# Swaps in an antibody Fv against a Trichoderma ABM domain-containing protein

The target is an ABM domain-containing protein from Trichoderma: MSTSEAIHQCVFIYPKPDKLDQVRQIFKQLADAAQADEPGSLVWAVHERDISAGEPMIVVWEIYENAAARLAHRQNPVHVKLVRVLTEDGLFARPVEIMPLNHLAGSLGPGLKKV

The starting Fv, with heavy (HC) and light (LC) chains each numbered sequentially: VH: EVQLQESGPSLVKPSQTLSLTCSVTGDSVTSNAWSWIRKFPGNKLEYMGYIAKDGSAYYHPSLKSRISITRDTSKNQYYLQLNSVTTEDTATYYCARYLGDYWGQGTSVTVSS VL: DIVLTQSPATLSVTPGDSVSLSCRASQSVDSFLHWYQQKSHESPRLLIKYATQLASGIPSRFSGSGSGTDFTLSINSVETEDFGMYFCQQSLFIRSTFGGGTKLEIK

The predicted pose of the binder on its target:
């Protein structure tokens, strides 16, 4: 259950099709760093669009316990380095979209926590 | 030591294409991303775009219909092409490494009849 | 696009004063905010990268702070060679932008 201080957002990434495997590896590293270094990153979950004919898309579902936790994520050296690689290596097909969200309702089920 | 140098015309007529070259020494144009930036009269900087390590380019949205950034890896150069210029394109043009740690000296371009 | 608003537009100081220059982003740029100095007839010079990291060869009297939307460049004990223009730049992803600049001038 998120608190009233919790910050919710989704980030949408559009990898070039021929760079998709490299982008997957980068986002796995980002998720590992969040888990290892960022106790206040309550949810940092990477999903891919299940596409049969559509544009590749990665979605990161992010919940931070408060503003300080999101700041810690933004300042993680691994985050900074890998975002730089994503940009300088030309891995995006189009601009990243950051969608701020407000918690409306719901909770995580007890079995979902296992990662 | 990384060095960048801009070259190209200092005067271009309206409706023509502005073409500039950045010559890079001390680094490879394929080992980093490289930017074009311009400074207008009045000390305003505009980030025009960059060419990424893979050779694809990304542009400021307001310029997207008339800008092209390309490179020639054998000459270790990258290029700016700006089509259909107007007097509002009068500026000092800089090439720079993407990180912003190395810049060319800048080249002044005037668009005038 | 992400708009960077720098304030003040002009800052008049005496050498030896300590100053702070502000850059505010219209939306979060995380830590992807950089500071440049540009003196008359020179190219921009990188001072601070990624909000807080001092660039190579830059004196320690320069420092940067902030994250997200509010960023500050601080100059401890301004020296005569510090007068000139200061720009912030955000580089979050592919649509980089510059702020409008702050002129640091002698009082």
């Amino acid at each position: 259950m998120s608190t009233s201080e919790a910050i919710h957002q989704c980030v949408f990434i559009y990898p070039k099709p021929d760079k998709l495997d490299q982008v997957r590896q980068i986002f796995k590293q980002l998720a590992d760093a969040a888990q290892a270094d960022e106790p206040g990153s309550l949810v940092w979950a990477v999903h891919e669009r299940d596409i049969s004919a559509g544009e590749p898309m990665i979605v990161v579902w992010e919940i931070y316990e408060n503003a300080a936790a999101r700041l810690a994520h933004r300042q993680n050296p691994v985050h900074v380095k890998l975002v730089r690689v994503l940009t300088e290596d030309g891995l995006f097909a189009r601009p990243v979209e950051i969608m701020p969200l407000n918690h409306l309702a719901g909770s995580l089920g007890p079995g979902l926590k296992k990662v | 030591e990384v060095q960048l140098q801009e070259s190209g015309p200092s005067l271009v007529k309206p409706s023509q294409t502005l073409s500039l070259t950045c010559s890079v020494t001390g680094d490879s144009v394929t080992s980093n991303a490289w930017s074009w930036i311009r400074k207008f009269p009045g000390n305003k900087l505009e980030y025009m775009g960059y060419i990424a390590k893979d050779g694809s380019a990304y542009y400021h949205p307001s310029l997207k219909s008339r800008i092209s950034i390309t490179r020639d890896t054998s000459k270790n150069q990258y290029y700016l092409q700006l089509n259909s210029v107007t007097t509002e394109d009068t500026a000092t043009y800089y090439c720079a490494r993407y990180l912003g740690d190395y810049w060319g000296q800048g080249t002044s371009v005037t668009v005038s009849s | 696009d992400i708009v960077l608003t720098q304030s003040p537009a002009t800052l008049s100081v005496t050498p030896g004063d300590s100053v702070s220059l502000s850059c505010r982003a219209s939306q979060s740029v995380d830590s992807f905010l950089h500071w440049y100095q540009q003196k008359s007839h020179e190219s921009p010079r990188l001072l601070i990268k990624y909000a807080t990291q001092l660039a190579s060869g830059i004196p320690s009297r320069f420092s940067g702070s902030g994250s997200g939307t509010d960023f500050t460049l601080s100059i401890n004990s301004v020296e005569t060679e510090d007068f000139g223009m200061y720009f912030c730049q955000q580089s979050l992803f592919i649509r980089s932008t510059f702020g409008g600049g702050t002129k640091l001038e002698i009082k």

All structures and outcomes here come from computation, not from experiment.

## Candidate 1: HC K53N + LC S31A + LC I94Y

In short, the prediction for HC K53N + LC S31A + LC I94Y is far worse. In the starting design, HC K53 forms a salt bridge with target D89, LC S31 grazes target R74 and Q75, and LC I94 rests on target F92 and P95. Asparagine removes a charge and tyrosine adds bulk, but the candidate cannot be placed reliably and no single swap can be blamed. The start remains the working design.

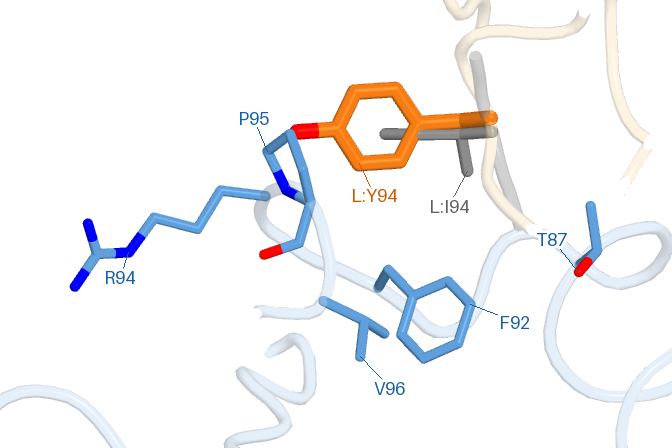
LC I94Y is overlaid on the earlier pose near target F92 and P95, with the old side chain gray, the new one orange and target residues blue. In every panel, a dashed line is a polar contact in that particular model; the description keeps to bonds found in a majority of the models.

## Candidate 2: HC A52S + HC D54E + LC D30Q

As a variant of the working design, HC A52S + HC D54E + LC D30Q is a far weaker predicted binder, and it is dropped. HC A52 only brushes the target, but HC D54 forms salt bridges with target K16 and K19, as LC D30 does with target R74. Disturbing either pairing could explain the loss, though the new pose is too uncertain to tell.

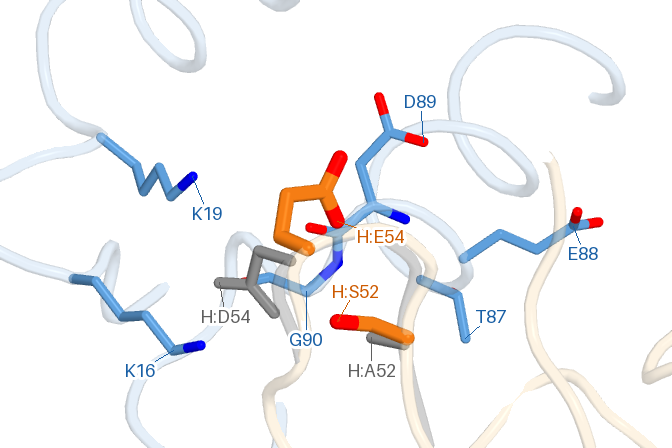
HC D54E and HC A52S are overlaid on the earlier pose near target K16, K19 and T87 to G90.

## Candidate 3: HC S56Q

Predicted affinity after HC S56Q stands far below that of the working design. The serine hydrogen-bonds to target K16, whereas glutamine yields no dependable pose. Since glutamine can also hydrogen-bond, its extra length is the likelier problem. Serine stays.

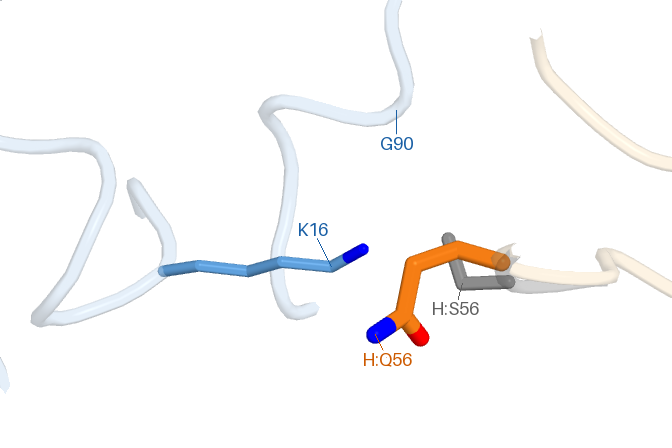
HC S56Q is overlaid on the earlier pose beside target K16 and G90.

## Candidate 4: HC N32H

Relative to the working design, HC N32H hardly alters the modelled association. This CDR-H1 asparagine has no consistent target contact, and histidine only skims target R84 and E88. HC K53 gains packing against target E88 without evident benefit, and the swap is not kept.

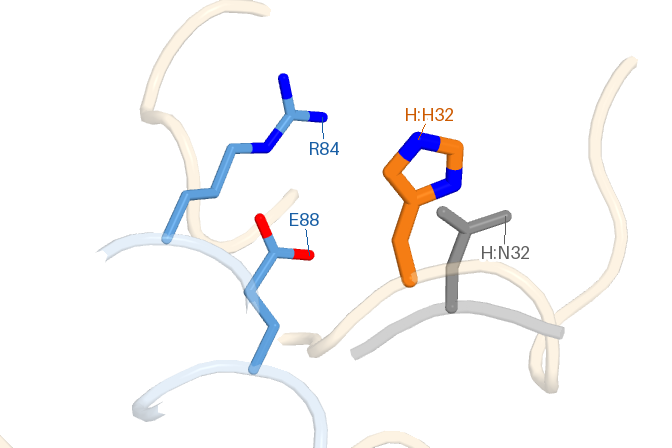
HC N32H is shown with target R84 and E88.

## Candidate 5: LC S28G

The predicted effect of LC S28G on binding is roughly neutral. The CDR-L1 serine hydrogen-bonds to target R74, which glycine merely grazes. That bond seems to be worth little, perhaps because water can replace it. The working design is unchanged.

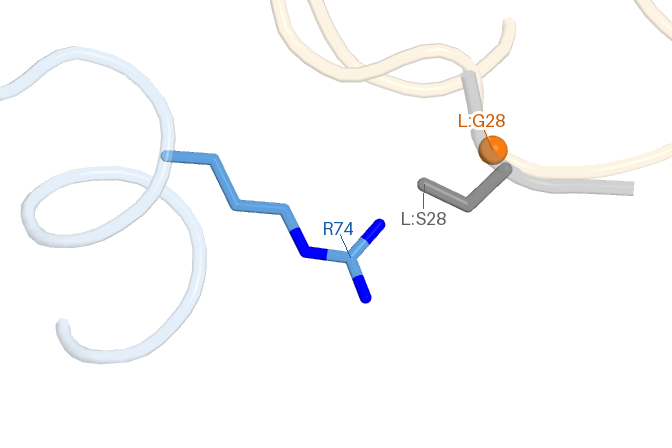
LC S28G is shown with target R74.

## Candidate 6: HC D54E

The computed verdict on HC D54E alone is far worse. Aspartate pairs with target K16 and K19, while the glutamate variant finds no trustworthy placement. The charge is the same, so this CDR-H2 site probably depends on where the shorter side chain holds it. The swap is rejected, and it could by itself account for candidate 2.

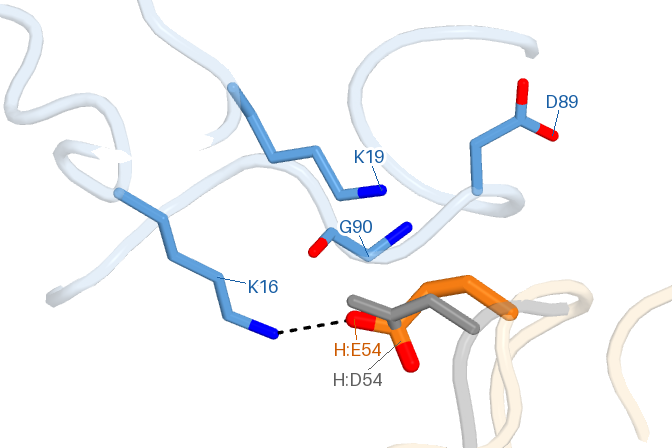
HC D54E is shown with target K16, K19, D89 and G90.

## Candidate 7: LC R95K

LC R95K is predicted to make a weaker binder than the working design. The CDR-L3 arginine lies against target P95, and the pose with lysine is uncertain. Arginine's flat guanidinium group may cover the proline ring better than lysine can, and arginine is retained.

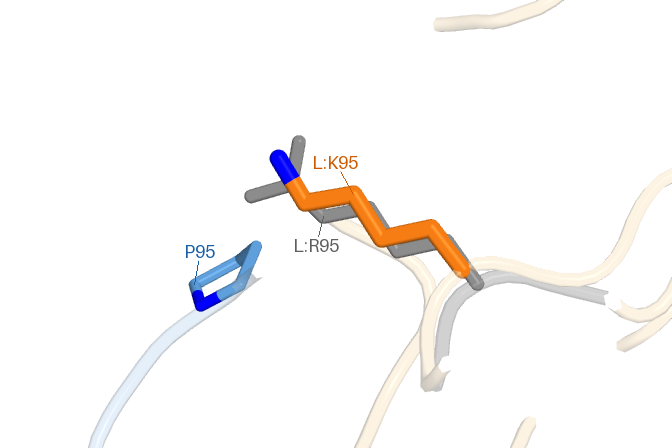
LC R95K is shown with target P95.

## Candidate 8: LC V29G

Computed affinity after LC V29G stands above that of the working design. Valine makes no lasting target contact, whereas the glycine backbone hydrogen-bonds to target R74. Glycine's flexibility probably lets CDR-L1 settle differently.

Nearby, LC F32 gains packing with target H79 and LC Y50 a backbone hydrogen bond with target Q75, while farther off HC K53 meets target E88 more closely. In exchange, target R74 loses its hydrogen bond with LC S28 and its packing with LC D30. This becomes the working design.

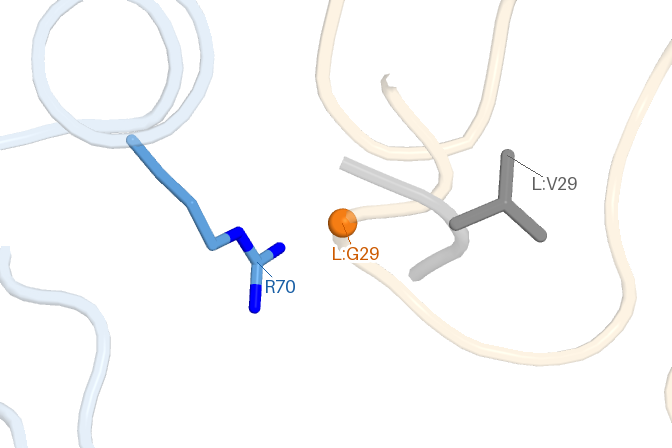
LC V29G is shown near target R70, with the old binder overlaid on the new pose.

## Candidate 9: HC K53Q

Relative to the working design, HC K53Q greatly weakens the predicted association. Lysine lies along target E88 and D89, with a backbone hydrogen bond to the first and a salt bridge to the second. Glutamine gives no reliable pose. As with asparagine in candidate 1, losing a positive charge beside these acids is a plausible cause. Lysine stays.

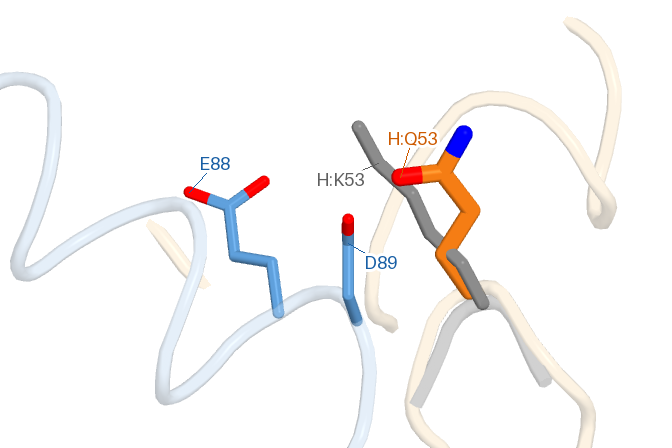
HC K53Q is overlaid on the earlier pose beside target E88 and D89.

## Candidate 10: HC L99N + LC G29V + LC I94T

The modelled effect of HC L99N + LC G29V + LC I94T on binding is about neutral. HC N99 gives up leucine's packing with target R84, LC V29 accompanies the loss of candidate 8's new contacts, and LC T94 keeps target F92 but loses T87 and P95. New packing of LC D30 with target R74 and LC Y50 with target R84 may compensate, but the contacts do not fully explain the tie. None of the swaps is carried forward.

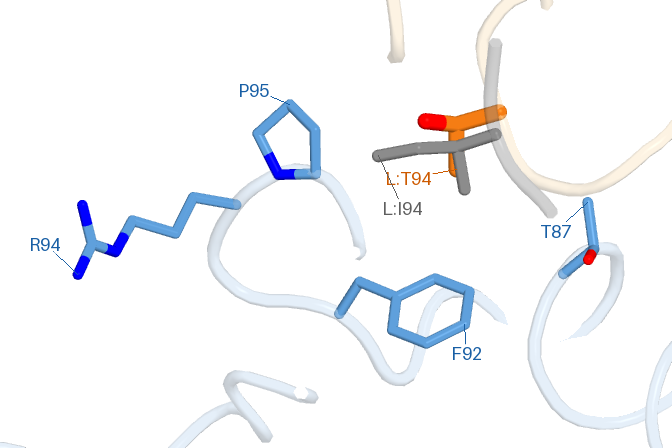
LC I94T is shown with target T87, F92, R94 and P95.

## Candidate 11: LC S31G

In a word, the prediction for LC S31G is better. Serine brushes target R74, and glycine touches target L71, R74 and Q75 just as lightly, so the contacts explain little. Another glycine may help CDR-L1 fit against this target helix. The swap joins the working design.

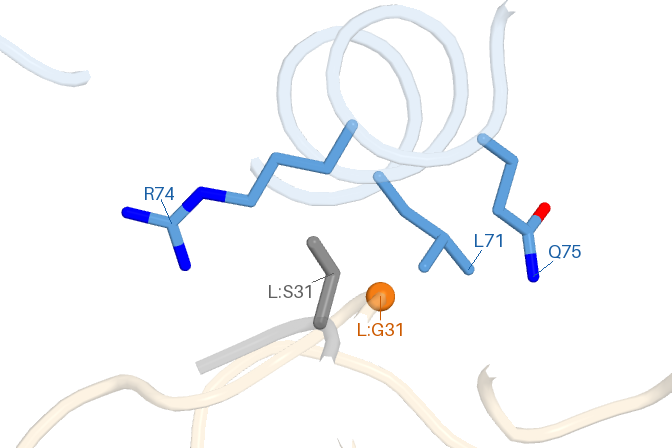
LC S31G is shown with target L71, R74 and Q75.

## Candidate 12: HC L99N + LC G29V + LC F32L

As a variant of the working design, HC L99N + LC G29V + LC F32L is expected to bind far more weakly. LC F32 presses against target H79 and V83, whereas leucine scarcely reaches target V80 and V83. HC N99 loosens contact with target R84, and LC V29 has no stable partner. Also lost are the LC D30 salt bridge to target R70, the LC Y50 hydrogen bond to target Q75 and LC I94 packing with target T87.

Candidate 10 tolerates the first two swaps, which casts suspicion on losing the aromatic ring, although the backgrounds differ. The candidate is discarded.

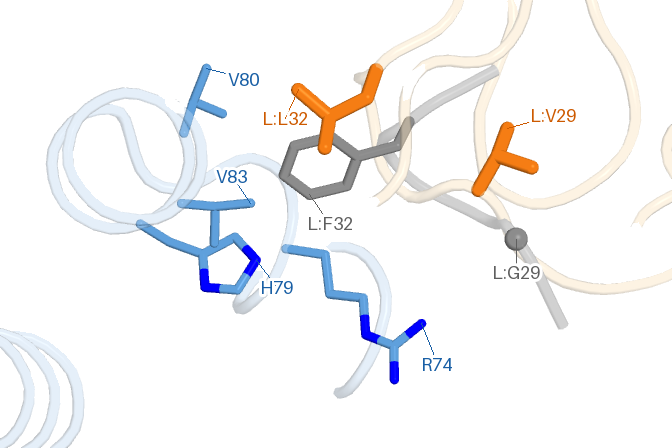
LC F32L and LC G29V are shown with target R74, H79, V80 and V83.

## Candidate 13: HC N32H

Predicted affinity after HC N32H, now with both CDR-L1 glycines, stands about level with that of the working design. Asparagine and histidine alike only skim target E88. HC A33 gains a backbone hydrogen bond to target E88 while LC I94 loses packing with target T87, possibly an even trade. The swap is not adopted.

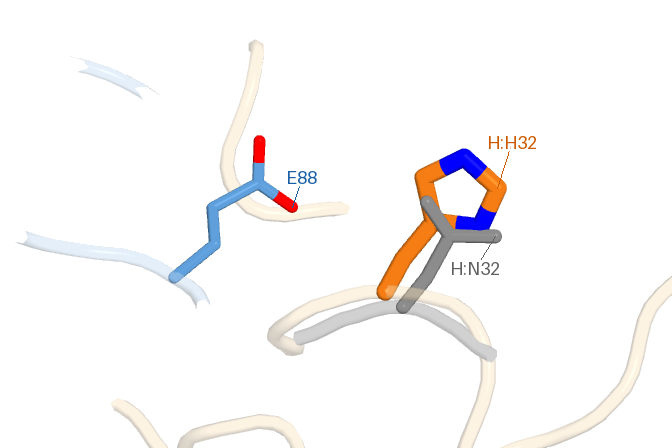
HC N32H is shown with target E88.

## Candidate 14: HC N32R

Relative to the working design, HC N32R leaves the computed association much the same. Where asparagine grazes target E88, arginine sits near target R84, a like charge. HC A33 gains a backbone hydrogen bond to target E88, and HC Y98 and LC F32 gain packing with target T87 and R74 respectively. Against that, LC F93 loses target V83 and V96, and LC I94 loses target T87. These changes appear to cancel, and the working design stands.

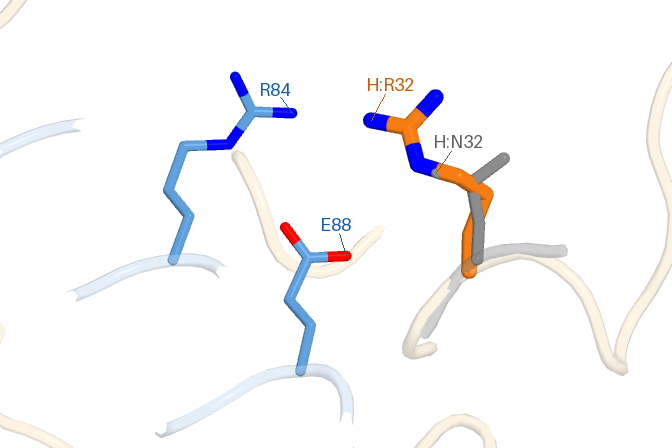
HC N32R is shown with target R84 and E88.

## Candidate 15: HC N32H + LC F32Y + LC F93H

The predicted effect of HC N32H + LC F32Y + LC F93H on binding is positive. HC H32 now hydrogen-bonds to target R84 and E88, and the HC A33 backbone bond to target E88 appears. LC Y32 keeps a ring against target H79 and V83, adding packing with target R74 and a hydrogen bond to target H79. LC F93 contacts target V83, F92, V96 and I98, while the smaller histidine rests on target F92 and P95.

HC Y98 replaces HC L99 against target R84, HC R97 comes close to that same positive charge, and LC D30 loses its bonds to target R70 and R74. HC N32H alone is neutral, so the gain presumably needs at least one LC swap, but neither is tested separately. All three enter the working design.

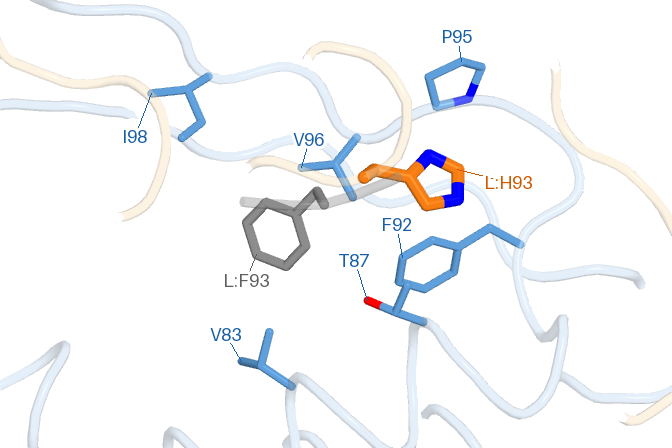
LC F93H is shown with target V83, F92, P95, V96 and I98.

## Candidate 16: HC H32K + HC A33N + LC G31V

Summed up briefly, HC H32K + HC A33N + LC G31V is predicted to be far worse. In the working design, HC H32 hydrogen-bonds to target R84 and E88, HC A33 fits against target E88, and the LC G31 backbone bonds to target R74. Lysine might repel target R84, though arginine is tolerated there in candidate 14, and the other swaps may crowd close backbone contacts. Without a credible pose the cause stays open, and the swaps are dropped.

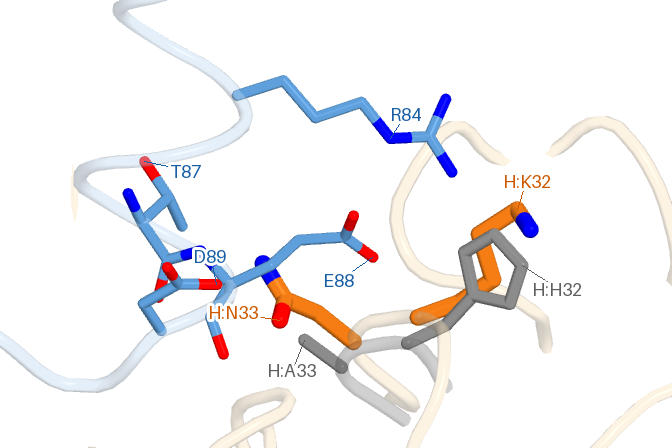
HC A33N and HC H32K are overlaid on the earlier pose near target R84, T87, E88 and D89.

## The final design

The best design overall is candidate 15, carrying HC N32H + LC V29G + LC S31G + LC F32Y + LC F93H: VH: EVQLQESGPSLVKPSQTLSLTCSVTGDSVTSHAWSWIRKFPGNKLEYMGYIAKDGSAYYHPSLKSRISITRDTSKNQYYLQLNSVTTEDTATYYCARYLGDYWGQGTSVTVSS VL: DIVLTQSPATLSVTPGDSVSLSCRASQSGDGYLHWYQQKSHESPRLLIKYATQLASGIPSRFSGSGSGTDFTLSINSVETEDFGMYFCQQSLHIRSTFGGGTKLEIK

Its interface is modelled with confidence, and it is predicted to bind far better than the start.

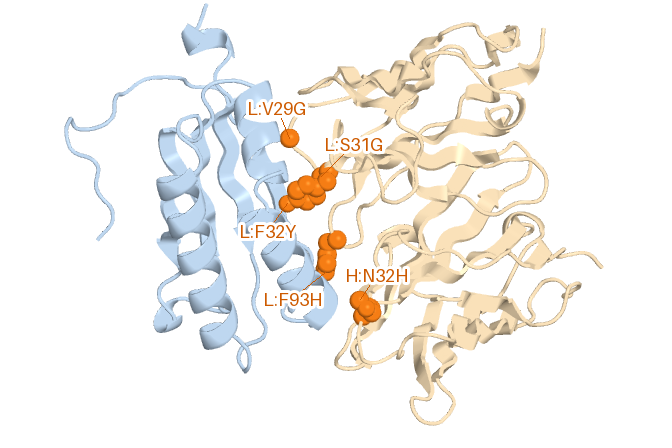
The whole final complex has the target in pale blue, the binder in pale orange and the side chains that differ from the start as orange spheres.

## What this target wants from a binder

In CDR-H2, the predictions favor matching both charge and length: positive HC K53 against target D89, and short HC D54 and HC S56 against target K16. HC Y50 and HC Y58, never varied, hydrogen-bond to the target backbone. Around target R84 and E88, the final model places polar HC H32, small HC A33, aromatic HC Y98 and acidic HC D101.

In the light chain, they favor glycine at LC 29 and LC 31, where the backbone meets target R74, and an aromatic ring at LC 32 against target H79 and V83. LC L92, LC H93 and LC I94 together cover the nonpolar patch of target F92, P95 and I98.

The predictions argue against neutralizing HC K53, lengthening HC D54 or HC S56, and replacing LC R95 with lysine. Even a swap that preserves charge can be costly here, while removing a side chain from CDR-L1 can improve the modelled fit.